The target was a bacterial carrier domain-containing protein, possibly just one domain of it: MTTNDWTRAQLVECVLESVRQLLAVGADFNPQSDLVAAGLDSLAVTQLMLAIEERTGIWVDESRLTPDNLRSAETLAACVYEQLADG

The starting nanobody, numbered sequentially along its chain, was: EVQLAESGGGLVEPGGSLRLSCAASGRGLIIVIMGWGRQAPGKQRELVATIDILEKIEYVDSVKGRFTISRDNAKNTVYLQMNSLKPEDTAVYYCNAKTRGRGRGGYESWGQGTQVTVSS

Here is the predicted structure of the unmutated complex.
Amino acid sequence: MTTNDWTRAQLVECVLESVRQLLAVGADFNPQSDLVAAGLDSLAVTQLMLAIEERTGIWVDESRLTPDNLRSAETLAACVYEQLADG
Amino acid sequence: EVQLAESGGGLVEPGGSLRLSCAASGRGLIIVIMGWGRQAPGKQRELVATIDILEKIEYVDSVKGRFTISRDNAKNTVYLQMNSLKPEDTAVYYCNAKTRGRGRGGYESWGQGTQVTVSS
């Protein structure tokens, strides 16, 4: 699969899996769960971006890393998906 | 490397206000923490306000309630609203960024500084 072939749903799963490896979250954690409430801090943001790049080859532009886009796995995945569509 | 461009310094009377801005530019990097430091004559530079990428904020006690830091991540810009200025706030104010690039490692950058003078 090339970087151009990622679907939004695939990116949601990729981001969710990366979050679960970085944060101590329970079985009820889902794509809409609030990342900051689950323990996301500024170090975890950098680790998450590196994990996403490692899995997908996609480096998320810093200008897209806003609190709104970092709210949940779903919003972050949408942000990544939109970046692919723009490029 | 990140480039930092500061503005907003000047001369004000005690009790006055100033707003400092710092725009950051660079490619392939995450600016994890932005902030402002200051260096008064004869003193070492000190950080006075910081804001991280999630908008978590810290201030030194001497400016709490008077200074407000904010950040626009989409513009990579940090602002410092300085109210109720006192003569002891006189210093060169420097923008600060702690940055993580693609790959590994992080680094700290400082701007060129902008003079703030509070006097009657």

Every verdict on binding here is a prediction drawn from computed structures, and nothing was measured.

The first step was I31S+K98L, and its predicted outcome was improved engagement of the target. In CDR1, I31 had rested against target E62 and made a backbone hydrogen bond to it. S31 had no lasting contact, but binder G28 and L29 picked up backbone hydrogen bonds to E62, which suggested that the loop had resettled. Position 98 in CDR3 made no consistent contact as lysine or leucine. Neither mutation could be credited alone, and both went into the working design.

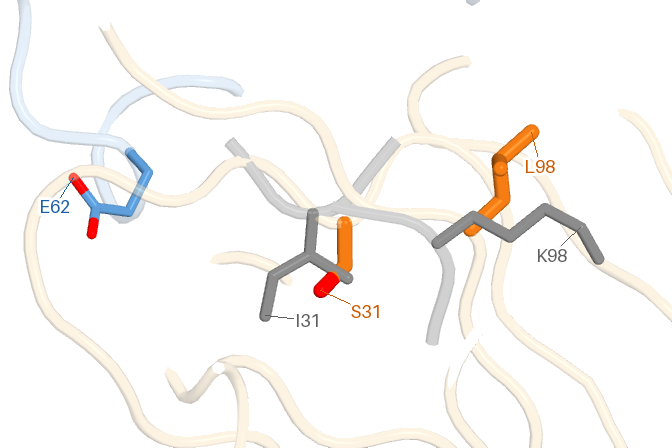
I31S+K98L and target E62, with old side chains in gray, new ones in orange and target residues in blue. Throughout, dashed lines are the polar contacts of just the one model drawn; a bond that most other predictions lack is treated as absent in the text.

In this binder, D52S+R102Y sharply reduced predicted binding. D52 in CDR2 had sat against target S42, while R102 in CDR3 had formed a salt bridge with target E53 and leaned on W59. Tyrosine cannot replace that positive charge, which may have mattered, but the variant could not be placed reliably on the target, so there were no new contacts to inspect. The pair was dropped.

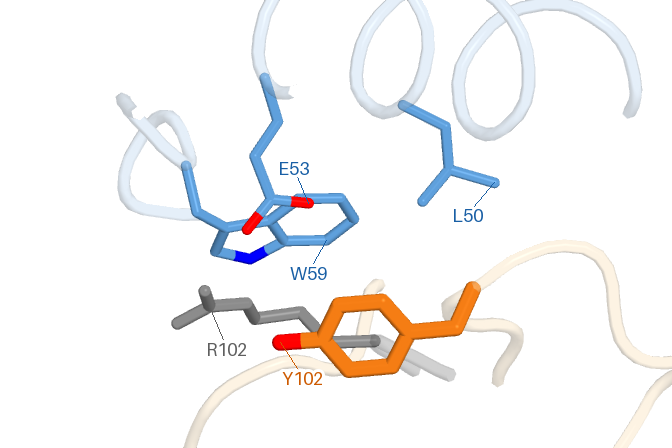
R102Y with target L50, E53 and W59.

When L29Y+E55P was introduced, the modelled complex was much weaker, and neither mutation was kept. L29 in CDR1 had made a backbone hydrogen bond to target E62, whereas Y29 only grazed W59 and E62. In CDR2, E55 had lain against target P67, which the new proline hardly reached. A bulky ring in one loop or a restricted backbone in the other could have been responsible.

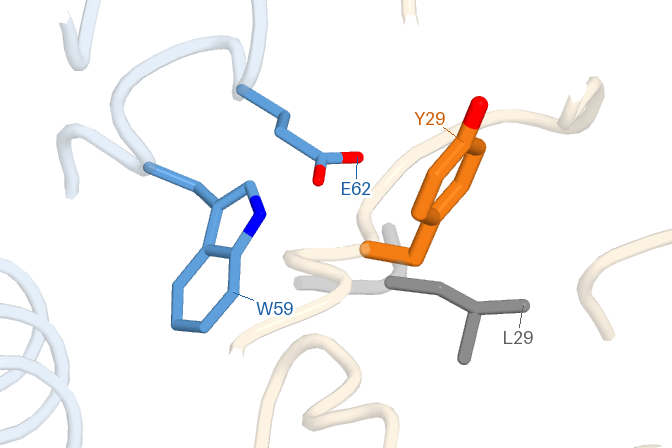
L29Y beside target W59 and E62.

With G28D+V32E, predicted binding held steady versus the working design. Both mutations were in CDR1. D28 lay against target W59 in place of the glycine's backbone hydrogen bond to E62, and E32 hydrogen-bonded to target T46, which valine had only brushed. Binder S31 and R71 also gained polar contacts with E62, while L29 lost its own. The cost of pulling charged groups out of water may have cancelled the gains, and the working design stayed as it was.

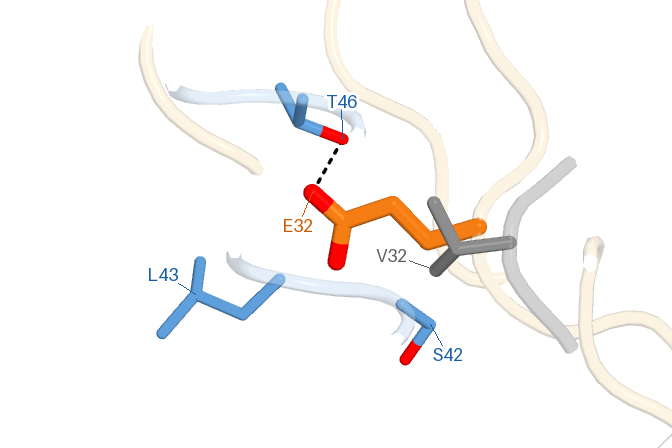
V32E with target S42, L43 and T46.

As for L54K+R100H, the binder was predicted to end up binding far worse. L54 in CDR2 had nestled among target V36, D41, V45 and L70, and R100 in CDR3 had touched target T46. No trustworthy pose emerged for the variant, which was discarded. A charged lysine in that mostly hydrophobic pocket was a plausible cause, though its effect could not be separated from the histidine's.

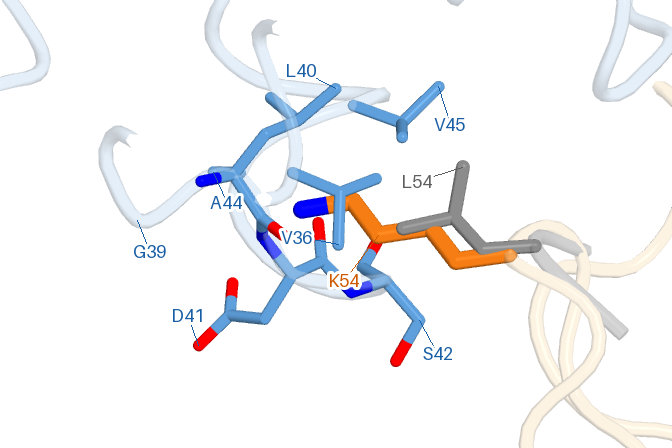
L54K laid onto the earlier design's pose, near target V36, L40, D41 and V45.

The computed outcome of R100L was a large improvement in engagement of the target. Arginine at this CDR3 position had packed only against target T46, whereas leucine kept that contact and also reached L50 and W59. Nonpolar side chains like those two suit a branched hydrocarbon, so better hydrophobic burial was the likely reason. CDR1 adjusted too, with the backbone hydrogen bonding to target E62 passing from G28 and L29 to S31. R100L joined the working design.

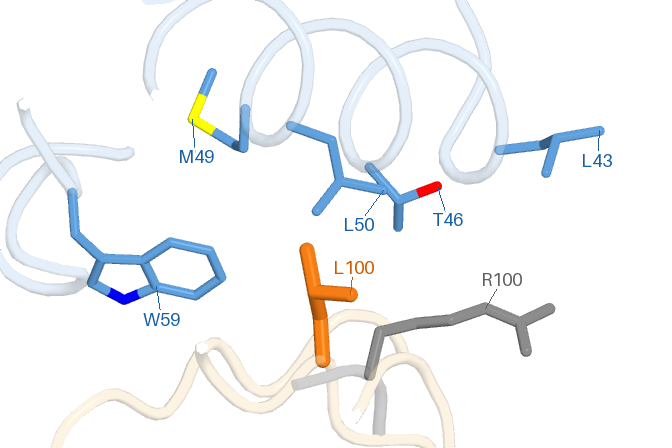
R100L among target L43, T46, M49, L50 and W59.

On that background, G28M+I30R greatly reduced predicted binding and was rejected. I30 in CDR1 had been seated against target M49, W59, E62 and L65, but arginine only skimmed E62, L65, T66 and P67. M28 found no stable partner where glycine had brushed target W59, and hydrogen bonds from binder S31 and N73 disappeared. The pattern suggested that CDR1 had lost a hydrophobic anchor, although this step did not isolate position 30.

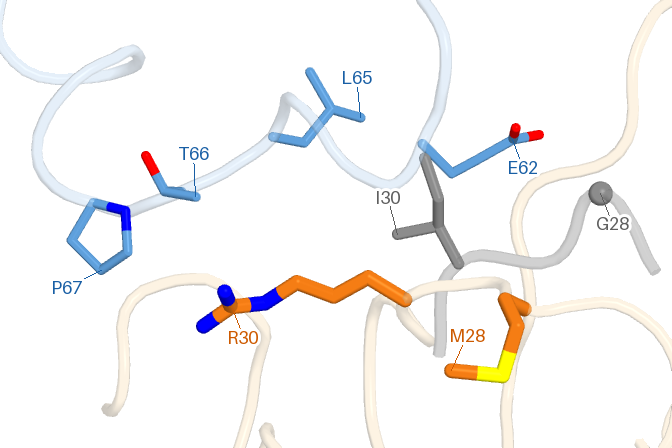
G28M+I30R, with the old binder laid onto the new pose, near target E62, L65, T66 and P67.

When L54S+G101L was introduced, the complex was predicted to be far weaker. L54 had filled the space bounded by target V36, L40, D41, V45 and L70, while the small, polar serine made only glancing contact with V36, P67 and L70. Position 101 in CDR3 just brushed target W59 before and after. The emptied pocket therefore looked like the more probable cause, and both mutations were left behind.

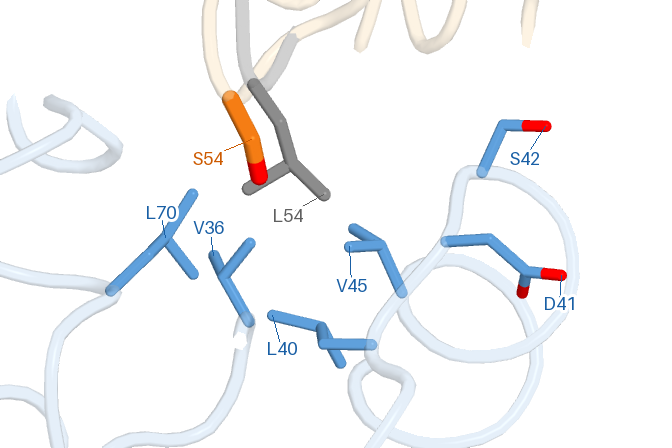
L54S with target V36, L40, D41, V45 and L70.

With L54V+R102S, modelled binding deteriorated badly versus the working design, which was retained. V54 still touched target V36 and L40 but no longer packed against D41, V45 or L70. S102 kept contact with target W59 and hydrogen-bonded to E53, yet lacked arginine's salt bridge and its hydrogen bond to the G57 backbone. Each shorter side chain did only part of the old job, so either could have contributed.

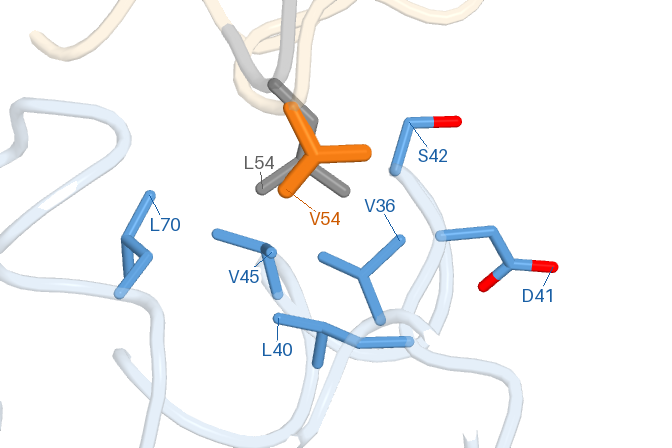
L54V with target V36, L40, D41, V45 and L70.

The predicted outcome of L29I+I53F was a large loss of engagement, and the pair was set aside. Position 29 stayed at the fringe of target W59 and E62. In CDR2, I53 had contacted target V45 and L65, whereas phenylalanine contacted V45 and L70. The ring may have fitted poorly where isoleucine had sat, but this modest exchange did not fully explain so large a drop.

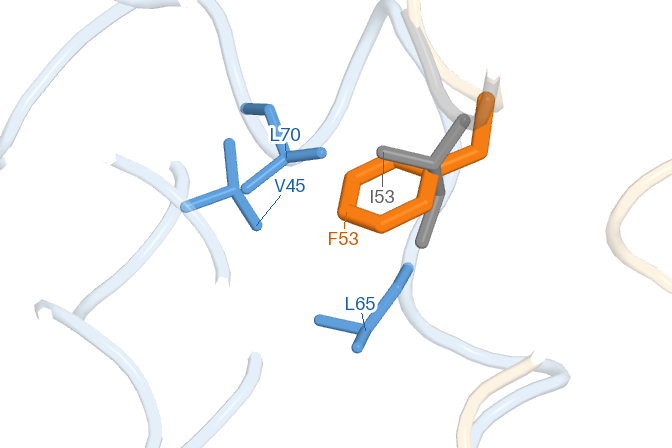
I53F beside target V45, L65 and L70.

In this binder, I30K cut predicted binding severely and was not kept. Lysine retained contact with target E62 but gave up M49, W59 and L65. As in the arginine variant, binder S31 lost its backbone hydrogen bond to E62, and framework N73 lost its bond to the target L65 backbone. This time position 30 was isolated, which supported the idea that hydrophobic packing there was worth more than a positive charge near an acidic residue.

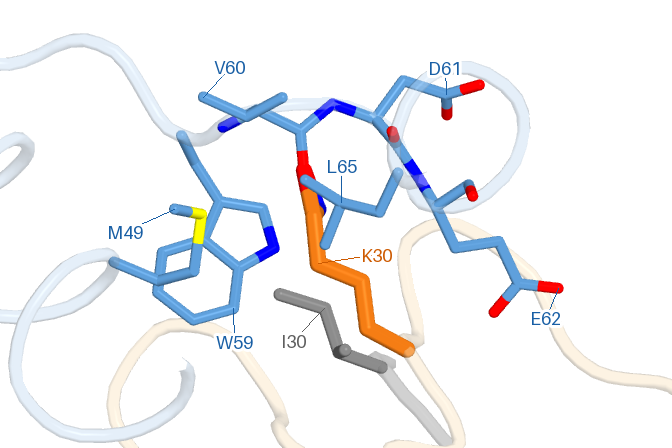
I30K with target M49, W59, E62 and L65.

When L100Q+G101Y went into CDR3, the modelled complex was much weaker, so the working design stood. Glutamine touched target T46 and hydrogen-bonded to it, but lost leucine's contacts with L50 and W59. Y101 made no lasting contact where glycine had grazed W59, and binder R102 lost its bond to the target G57 backbone. The new hydrogen bond apparently could not make up for lost packing, and removing the glycine may also have strained the loop.

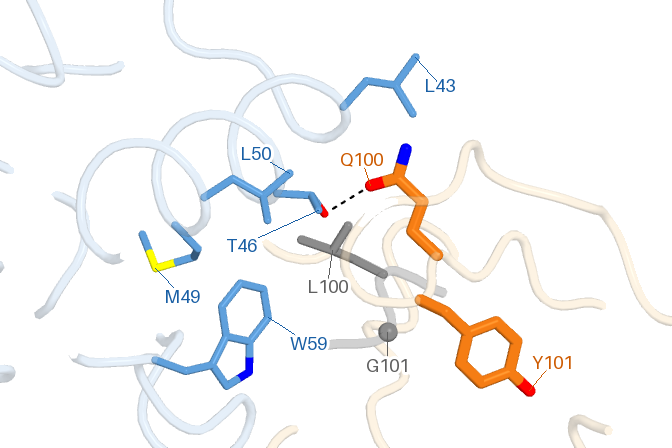
L100Q+G101Y with target T46, M49, L50 and W59.

With S31Y+D52Q, predicted binding fell far below that of the working design. S31 had made a backbone hydrogen bond to target E62, and D52 had rested on target S42. Both replacements were larger and might have crowded the interface, but without a dependable pose that remained a guess. The pair was dropped, and because D52 had again changed alongside another residue, its own importance stayed unresolved.

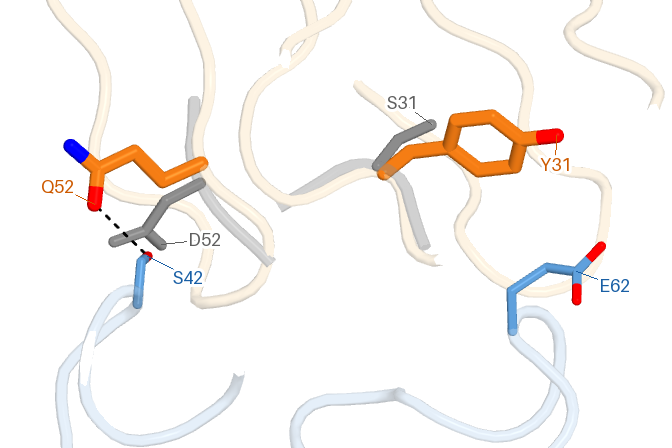
S31Y+D52Q with target S42 and E62.

As for R102N, the binder ended up far worse in predicted binding, and arginine was retained. Asparagine still lay against target W59, but both the salt bridge to E53 and the hydrogen bond to the G57 backbone were gone. A new backbone hydrogen bond from binder G28 to W59 did not compensate. This single mutation suggested that arginine's charge and reach mattered beyond simply covering the tryptophan.

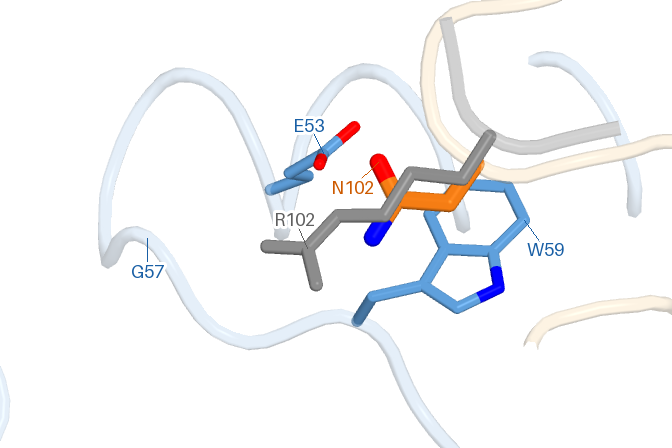
R102N beside target E53, G57 and W59.

The computed outcome of L54G+L100S was a heavy loss of engagement, and it was not carried forward. L54 had occupied the pocket around target V36, V45 and L70, while L100 had covered target T46, L50 and W59. The variant had no reliable placement. Glycine and serine offer little nonpolar surface, so the result was consistent with stripping hydrophobic packing from CDR2 and CDR3 at once.

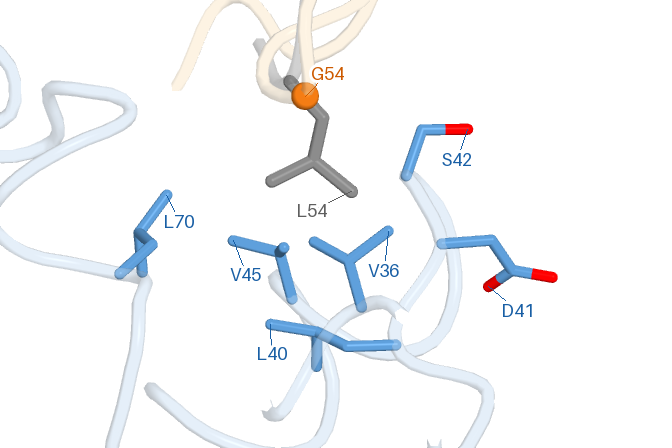
L54G with target V36, L40, D41, V45 and L70.

In this binder, L29I+V32I boosted predicted binding, and both CDR1 mutations entered the working design. I29 only grazed target W59 and E62, as leucine had. V32 had packed against target S42 and T46, and I32 did so against S42 alone, so the contacts did not explain the gain. A subtle change in loop shape was possible, with neither mutation isolated. The result did make I53F the likelier culprit in the earlier L29I+I53F step.

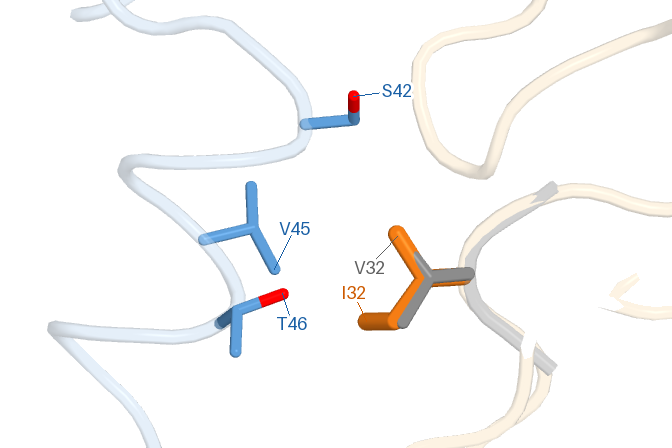
V32I with target S42, V45 and T46.

When L54Y was introduced, the predicted complex was much weaker, and leucine stayed. Tyrosine touched the same target residues, V36, L40, D41, V45 and L70, and binder I53 even gained contact with L70. The contacts alone therefore gave no reason for the loss. The pocket may have been a poor match for a flat, larger ring or for its hydroxyl group.

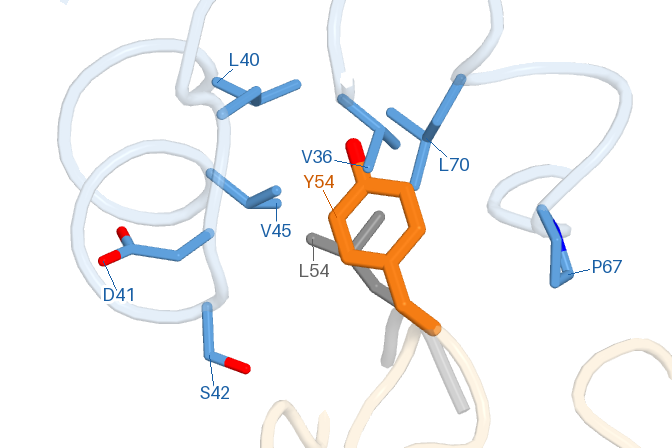
L54Y among target V36, L40, D41, V45, P67 and L70.

With I33Y+L54D, computed binding deteriorated steeply versus the working design, and the pair was rejected. I33 in CDR1 had only brushed target S42, while L54 had sat in its usual pocket. No credible pose was found for the variant. Aspartate would have put a negative charge among nonpolar side chains and near target D41, a likely penalty, though the added bulk at position 33 could also have hurt.

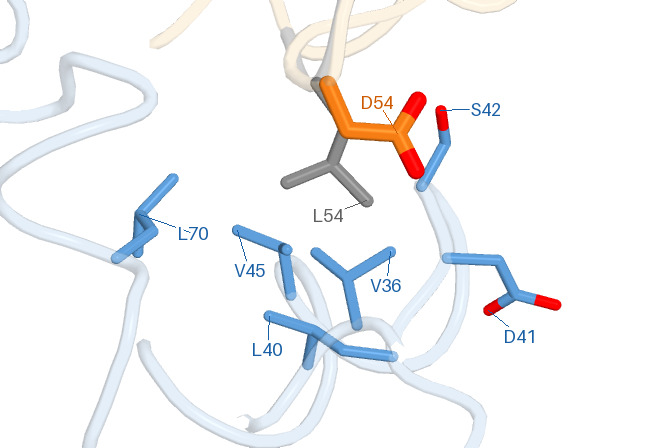
L54D with target V36, L40, D41, V45 and L70.

The best design overall carried L29I+I31S+V32I+K98L+R100L. It had a confidently modelled interface and was predicted to bind far better than the starting nanobody.

Its sequence was: EVQLAESGGGLVEPGGSLRLSCAASGRGIISIIMGWGRQAPGKQRELVATIDILEKIEYVDSVKGRFTISRDNAKNTVYLQMNSLKPEDTAVYYCNALTLGRGRGGYESWGQGTQVTVSS

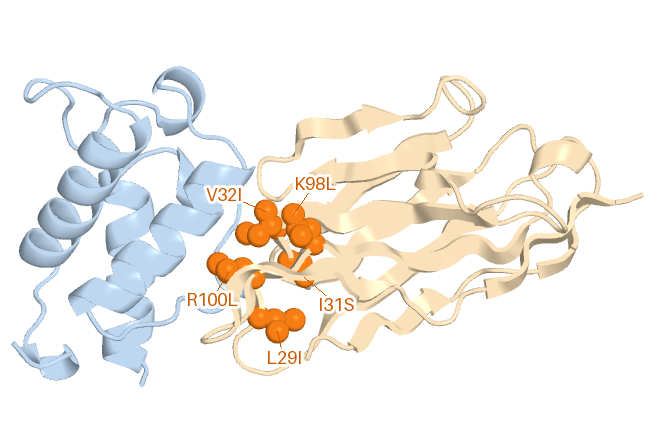
The whole final complex, with the target in pale blue, the binder in pale orange and side chains that differ from the start as orange spheres.

Against this target, the predictions favored an aliphatic anchor in each CDR. Binder I30 covered target M49, W59 and L65, binder L54 filled the pocket formed by target V36, L40, D41, V45 and L70, and binder L100 lay across target T46, L50 and W59. Beside these they favored a long, positive side chain at binder position 102, where arginine reached target E53 and the G57 backbone. Support came from binder I53 against target V45 and L65, binder I32 and D52 against target S42, and framework N73 and N76 hydrogen-bonding to the target L65 backbone and E62, respectively.

The predictions disfavored a positive charge at binder position 30, polar or charged residues at 100, and replacing the arginine at 102. Position 54 appeared to need leucine's shape as well as its hydrophobicity, since every smaller, charged or aromatic replacement fared far worse, although only tyrosine was tested alone. Changing D52 or putting a ring at 53 also looked risky, on the weaker evidence of paired mutations. Extra polar contacts did not reliably improve predicted binding, and the favored designs kept the close nonpolar fit together with the salt bridge to target E53.